Q: The target is a WbqC-like protein from Alphaproteobacteria: MTGKLTIAVMQPYFFPHAGYFRLMAASDVFVVFDDVQFPRRGRVHRCEMTPGRWLTLPLAPLPFDAQIKDLRWADGARTALDKRLAAFGLPGQATTPAAERISRHLTGSLGDVTSFLENGLRLVADALELKANILRSSSLGVDPALRGQARIIGIVRALGGQRYINAAGGRHLYATENFQQAGIDLQFLVPYAGRFPHILPAFFGNNLADLRDDVRNTCQWGP

The starting minibinder is: GELTAEERAFLREIFRKHRAYLREYRRKYGPRKGEESVRELTADFLDQAKALFGATDDQLRPFLN

The two are predicted to dock like this:
């Protein structure tokens, strides 16, 4: 680490692949991007349990331009989610304290959708011993009319950040000169090619030490 | 949100760059070994683009050539 205050900004994904958490390993502050449009057919509301088999959160119908922070549960969501979990054998037998806490999260009170997503990320981060401070973009007072790169730059500056780091999928979303002009070091992780593309099965497979090593060992920056 | 002309021009450029990035990735790491990563790269790219530009799937579809 070069000692630069490093900020990551990402939508809250529902139990994403292990590589997502490399952003928390590489940053001082991880910003949950809750005040942006909900990306349908994305990873905010569903996770892949095995190739081609998805666990999907039961959301209420919403306008196509709804923001993540405004997501709501479907009527009867507790029952619907229980049935979807059961199709994957969840809650399974929890063999570690981390798996037990994740089971209680999935089967307990749902609260609001964004809190459910953030709390899931916090449970995984805690289990992986990741220390990034987790905040919401909606709490930072950044002008909601800012779009694109200007919005990210606004978030980083509101936090006094000196570096912005993102996942490899975001590599071409930004013009480097805009970040240079703002005095922000722009960096990207290499594509994830680790062992845990499906994080929920990993927790119930008693692989926590291997999962921690995987995140640490794959957390590399590159072009 | 409705995309501006500047945003549409930028989106065309970044989609072309993303496709070129995927082609180079596949060339270096082989299609079978890297196929999961390529799917994740594209899914993440699309999710982030929708978030940054306030765009729907329908608004981004013209750029998916």
């Amino acid at each position: 680490m070069t000692g630069k205050l490093t900020i990551a900004v990402m939508q809250p994904y529902f139990f994403p692949h292990a590589g997502y958490f490399r952003l928390m390993a590489a940053s001082d502050v991880f910003v949950v991007f809750d005040d942006v449009q909900f990306p349908r057919r994305g990873r905010v509301h569903r996770c892949e349990m095995t190739p081609g088999r998805w666990l999907t959160l039961p959301l209420a119908p919403l306008p196509f331009d709804a923001q993540i922070k405004d997501l709501r549960w479907a009527d009867g969501a507790r029952t619907a989610l229980d049935k979807r979990l059961a199709a994957f054998g969840l809650p399974g037998q929890a063999t570690t304290p981390a798996a037990e806490r994740i089971s209680r999260h999935l089967t307990g009170s749902l609260g609001d959708v964004t809190s459910f997503l953030e709390n899931g990320l916090r449970l995984v981060a805690d289990a992986l011993e990741l220390k990034a401070n987790i905040l919401r973009s909606s709490s930072l007072g950044v002008d909601p009319a800012l779009r694109g790169q200007a919005r990210i730059i606004g978030i980083v500056r509101a936090l006094g950040g000196q570096r912005y780091i993102n996942a490899a999928g975001g590599r071409h979303l930004y013009a480097t000169e805009n970040f240079q002009q703002a005095g922000i070091d722009l960096q990207f992780l290499v594509p994830y090619a680790g062992r845990f593309p499906h994080i929920l099965p990993a927790f119930f497979g008693n692989n926590l030490a291997d999962l921690r090593d995987d995140v640490r060992n794959t957390c590399q920056w590159g072009p | 949100g409705e995309l501006t002309a500047e945003e549409r021009a930028f989106l065309r450029e970044i989609f072309r760059k993303h496709r070129a990035y995927l082609r180079e990735y596949r060339r270096k790491y082989g299609p079978r070994k890297g196929e999961e990563s390529v799917r994740e790269l594209t899914a993440d790219f699309l999710d982030q683009a929708k978030a940054l530009f306030g765009a729907t799937d329908d608004q981004l579809r013209p750029f998916l050539n």

A: Every structure and outcome here is a computed prediction, with no lab measurement behind it.

Q: The first variant combines D44->Y, K50->E and A55->I in the binder. The old residues hydrogen-bond to target Y13, R40 and Q37, respectively. Can it out-bind the start?

A: No, it is predicted to tie, so the start stays. Y44 lies against target M10 and G169 and bonds to N166, which loses its bond to binder Q48. E50 bonds to target Q37, which I55 only grazes. Gains and losses may cancel.

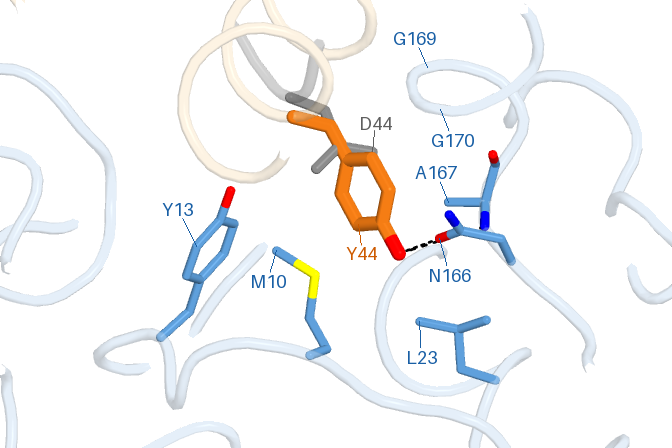
D44->Y near target M10, Y13 and N166, with the old side chain gray, the new one orange and target residues blue. The close-ups each come from a single predicted structure, whose polar contacts are dashed; the text goes by what most predictions agree on, which may be fewer bonds.

Q: Binder T56, in a loop, rests on target F64. Is binding lower or higher after T56->S?

A: Neither; predicted binding is essentially the same. Serine still meets F64, so threonine's methyl group seems dispensable. Ties are not carried forward.

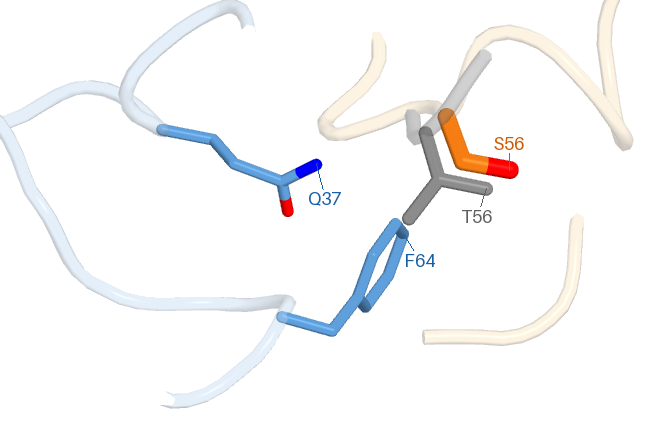
T56->S beside target Q37 and F64.

Q: Binder Y25 touches target P191, Q48 contacts target M10 and L173 and bonds to N166, and G54 grazes target Q37. Good or bad for binding: Y25->F, Q48->M and G54->L?

A: Very bad, in the prediction. No reliable pose emerges, so contacts cannot explain it. Losing Q48's polar amide or crowding the glycine loop could matter, but neither is isolated.

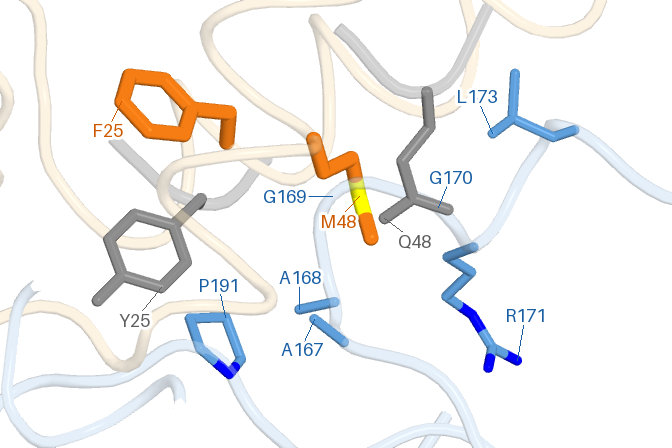
Q48->M and Y25->F laid onto the earlier pose, near target G169, L173 and P191.

Q: Binder G1 has no lasting target contact. Is G1->T likely to harm binding?

A: No, it is predicted to be neutral. Threonine only brushes target R147, probably too lightly to matter.

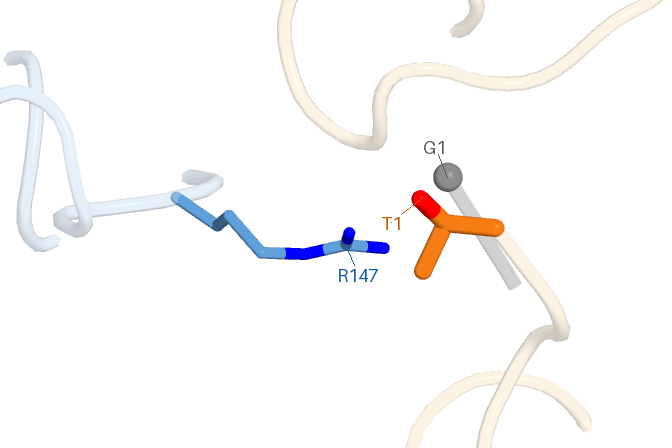
G1->T near target R147.

Q: Binder E7 forms a salt bridge with target R147, E36 grazes target P197, and F45 leans on target L173. Keep, cut or indifferent: E7->S, E36->V and F45->L?

A: Indifferent; computed binding is flat. S7 loses the bridge, V36 stays marginal and L45 still reaches L173. Binder Q48 gains a hydrogen bond to target Y174, so the bridge may be either minor or compensated for.

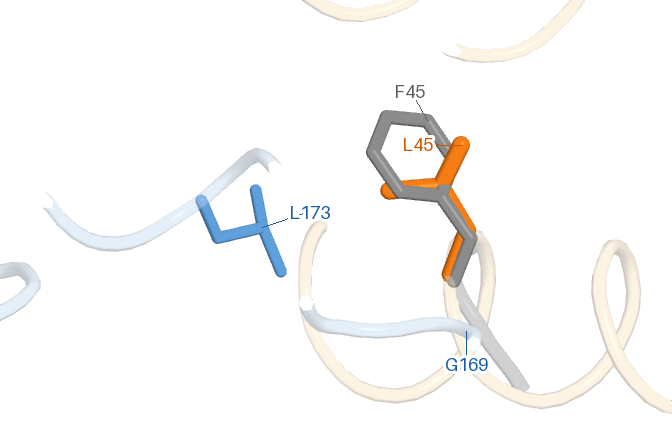
F45->L beside target G169 and L173.

Q: Binder R61, in helix 3, makes no consistent target contact. Can R61->V out-bind the best design so far?

A: No, the prediction is a tie. Valine also stays clear of the target, which likely explains it.

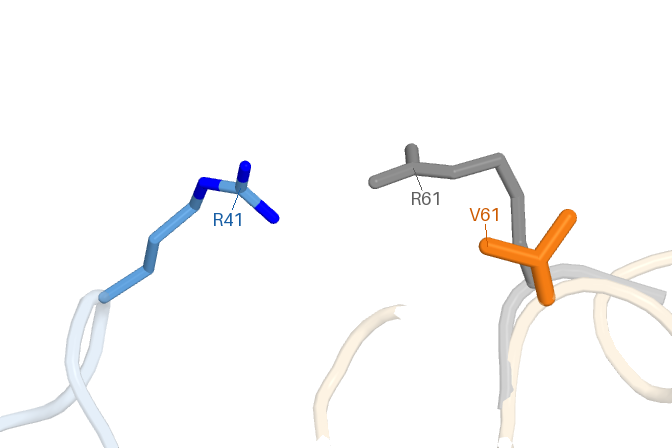
R61->V with target R41.

Q: Binder L52, in helix 2, nestles among target G148, I152, L173 and Y174, with a backbone hydrogen bond to G148. Is binding lower or higher after L52->K?

A: Lower, as modelled. Lysine bonds to the backbone of L173 but gives up leucine's packing and the G148 bond. A charge probably suits this largely hydrophobic pocket poorly.

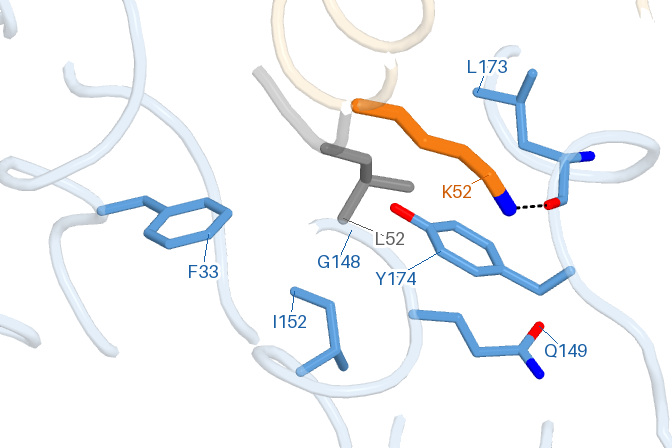
L52->K among target G148, I152, L173 and Y174.

Q: Binder D47 hydrogen-bonds with target Q11, Y13 and R43 and touches P39. Binder H18 skims target G169 and H172, and G54 skims target Q37. Good or bad: H18->R, D47->E and G54->A?

A: Bad, with a large predicted loss and no trustworthy pose. The longer glutamate might disrupt D47's bonds. However, both variants that lose the pose also replace G54, so the cause stays open.

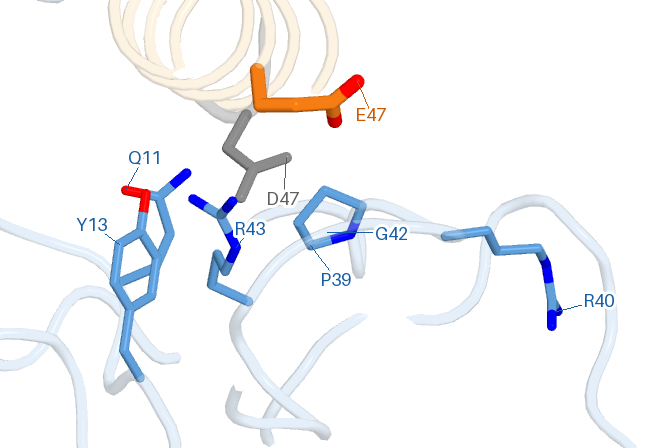
D47->E laid onto the earlier pose, near target Q11, Y13, P39 and R43.

Q: Back at binder L52, in the pocket by target I152 and L173, is L52->Y likely to be harmful?

A: No, it is predicted to help, and this becomes the best design so far. Tyrosine keeps the bond to target G148 and the packing on L173 and Y174, and reaches Q149 instead of I152. Its ring may cover the pocket's rim better, though contacts also shift elsewhere: binder D44 now bonds to target G169 rather than Y13.

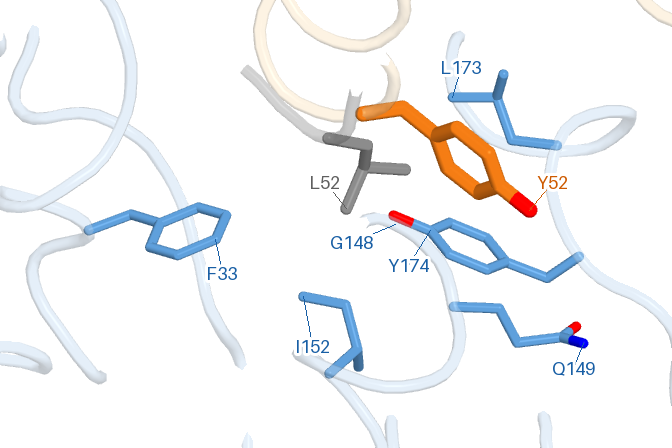
L52->Y among target G148, Q149, I152 and Y174.

Q: Binder K50 lies against target P39. What is the call on K50->H: keep, cut or indifferent?

A: Indifferent; predicted binding is level. Histidine keeps P39 and adds target Q37, suggesting that this spot does not need lysine's charge.

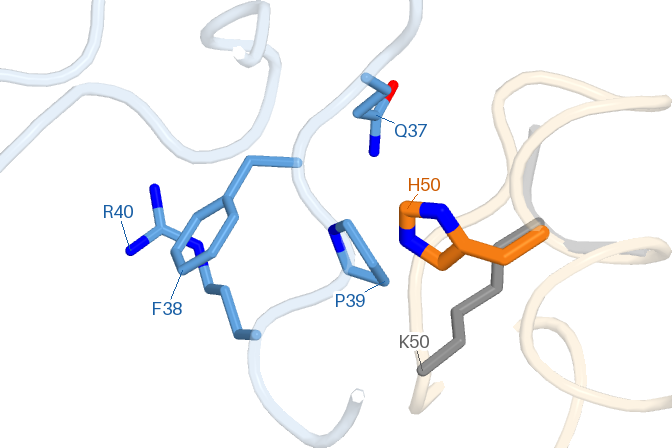
K50->H beside target Q37 and P39.

Q: Binder S37 bonds to the backbone of target Y192, Y52 occupies the pocket, and T56 touches target F64. Can S37->V, Y52->L and T56->D together out-bind the best design so far?

A: No, they tie in the prediction. V37 trades the bond for packing on target A193, L52 returns to target I152, and D56 keeps F64. Opposing effects could be hidden here.

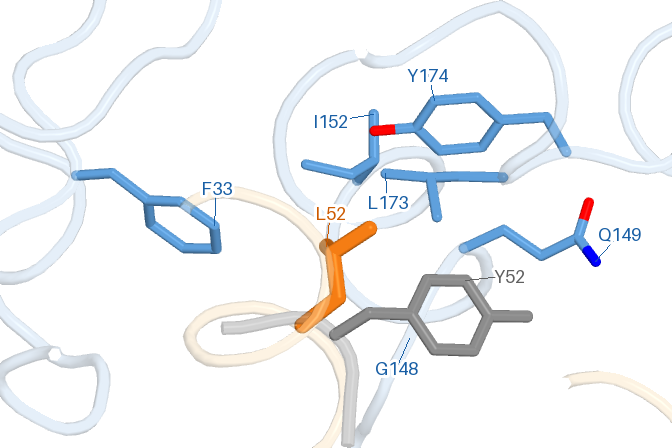
Y52->L among target Q149, I152 and L173.

Q: Binder E40 bonds to target H17 and forms a salt bridge with target R43. Is binding lower or higher when E40->Q joins Y52->L and T56->D?

A: Neither; it is computed to be about the same. Q40 rests on H17 without either polar link, L52 reaches target F33 and I152, and D56 hardly meets target F64. Binder E7 regains its bridge to target R147, perhaps offsetting losses.

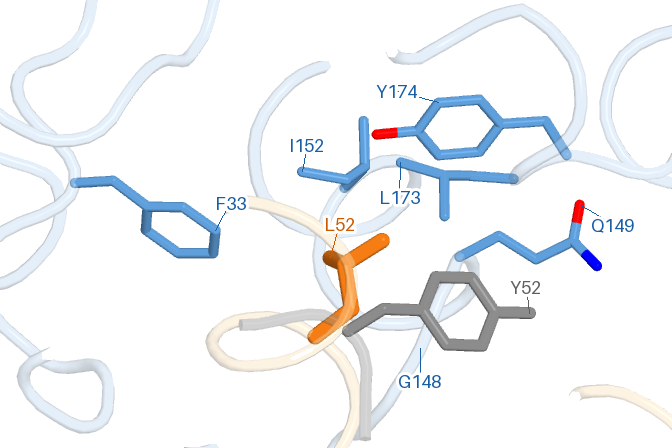
Y52->L with target F33, G148 and I152.

Q: Binder F10 and Y52 both touch target L173, while G54 brushes target Q37 and R147. Good or bad: F10->N, Y52->W and G54->E?

A: Bad for predicted binding. N10 loses contact, and W52 stays in the pocket without the backbone bond to target G148. Those losses may outweigh E54's new salt bridge with R147, but no single replacement can be blamed.

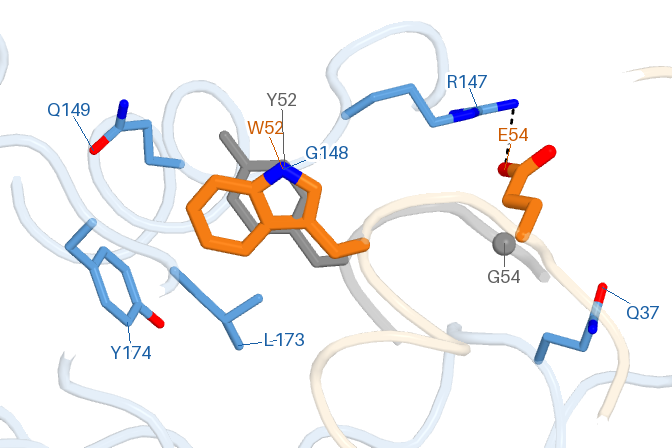
Y52->W and G54->E near target R147, G148 and L173.

Q: Binder S37, in helix 2, still bonds to target Y192. Is S37->I alone likely to be harmful?

A: No, it is expected to be beneficial, and it joins Y52 in the best design so far. Isoleucine settles on target A193, while binder K33 gains contact with A193 and a bond to the backbone of target G194. Nonpolar packing apparently serves this target loop better than serine's hydrogen bond.

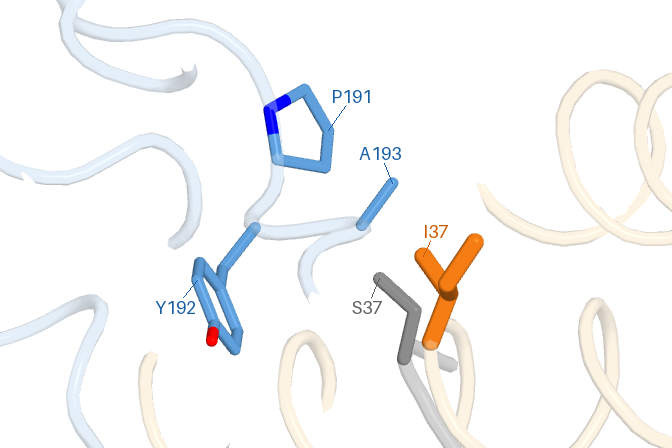
S37->I beside target P191, Y192 and A193.

Q: Binder I14 touches target H172, Y25 touches target P191, and Y52 reaches target Q149 from the pocket. Keep, cut or indifferent: I14->A, Y25->Q and Y52->L?

A: Keep; predicted binding improves, and all three carry forward. A14 nearly loses contact, Q25 retains P191, and L52 meets target I152. Binder F45 and A49 now press on target L173, and binder A51 on target Q11. Smaller side chains may let helix 2 seat more closely, though the credit belongs to the combination.

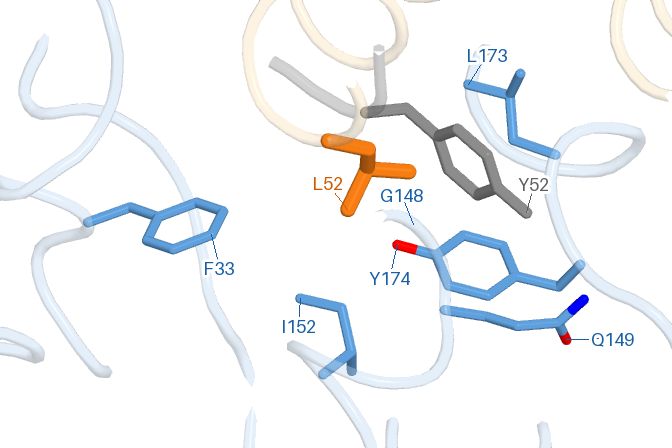
Y52->L beside target G148, I152 and L173.

Q: Binder Q25, in helix 1, sits on target P191. Can Q25->R out-bind this design?

A: No, the two are predicted to tie. Arginine keeps P191 and bonds to the backbone of target P223, a chain end perhaps too mobile to offer much.

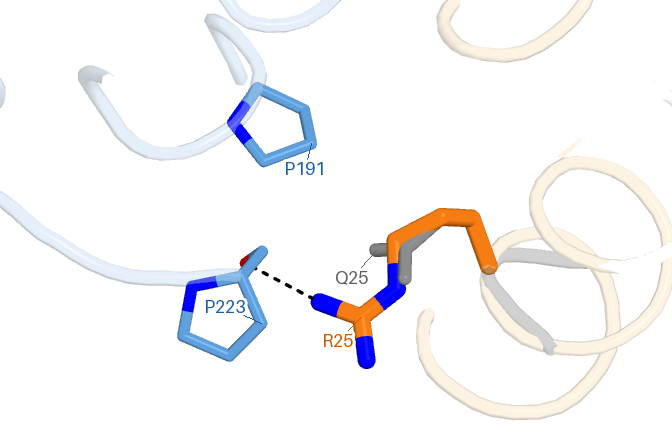
Q25->R near target P191 and P223.

Q: Binder E40 still engages target H17 and R43. Is binding lower or higher after E40->Q alone?

A: Neither, as modelled. Glutamine stays against H17 but loses the hydrogen bond and salt bridge, so the charge appears unnecessary.

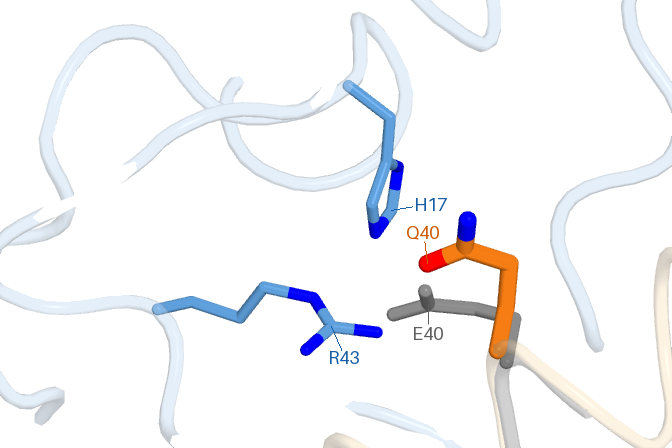
E40->Q beside target H17 and R43.

Q: Binder I37 rests on target A193. Good or bad: I37->V?

A: Neither good nor bad for predicted binding. Valine touches target P191 and A193, so either branched nonpolar side chain seems adequate.

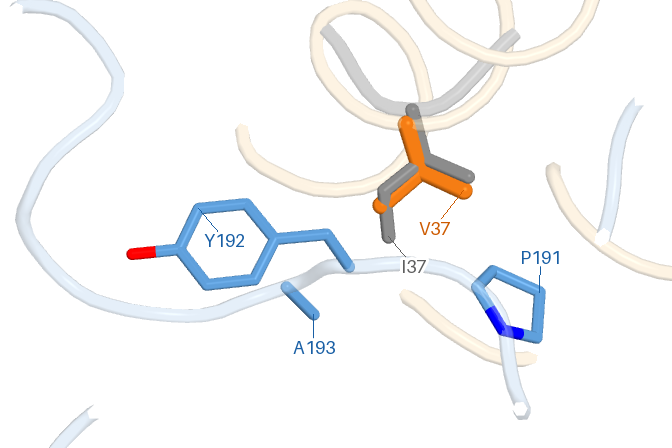
I37->V beside target P191, Y192 and A193.

Q: Which design is best overall?

A: The one carrying I14->A, Y25->Q and S37->I, with leucine back at 52. It is predicted to bind far better than the start, with a confidently modelled interface: GELTAEERAFLREAFRKHRAYLREQRRKYGPRKGEEIVRELTADFLDQAKALFGATDDQLRPFLN

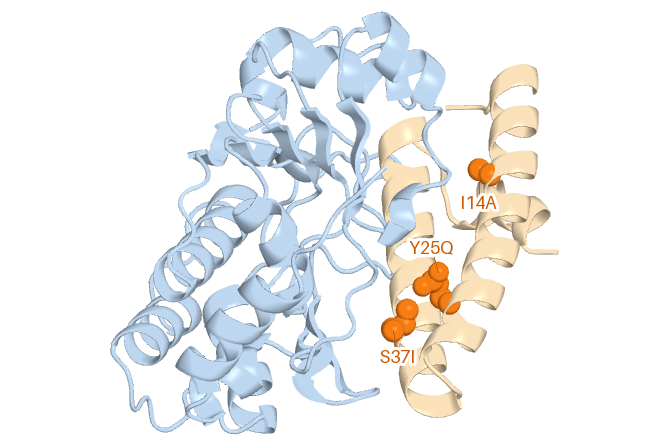
The final complex, with the target pale blue, the binder pale orange and side chains that differ from the start as orange spheres.

Q: What does this target want from a binder?

A: The predictions favor an interface carried mainly by helix 2. They prefer isoleucine or valine at binder position 37, against target A193, and leucine or tyrosine at 52, against target L173 and backbone-bonded to G148. Smaller residues at binder 14 and 25 are favored in combination with L52.

The best design also retains binder D47 and Q48, bonded to target Y13 and N166, along with binder F10 and G54. Variants replacing these fare worse, though none changes one alone, so keeping them is a precaution. Binder positions 1, 40, 50, 56 and 61 tolerate the replacements tried. The predictions argue against lysine in the pocket at 52, and against assuming that an extra hydrogen bond or salt bridge means tighter binding.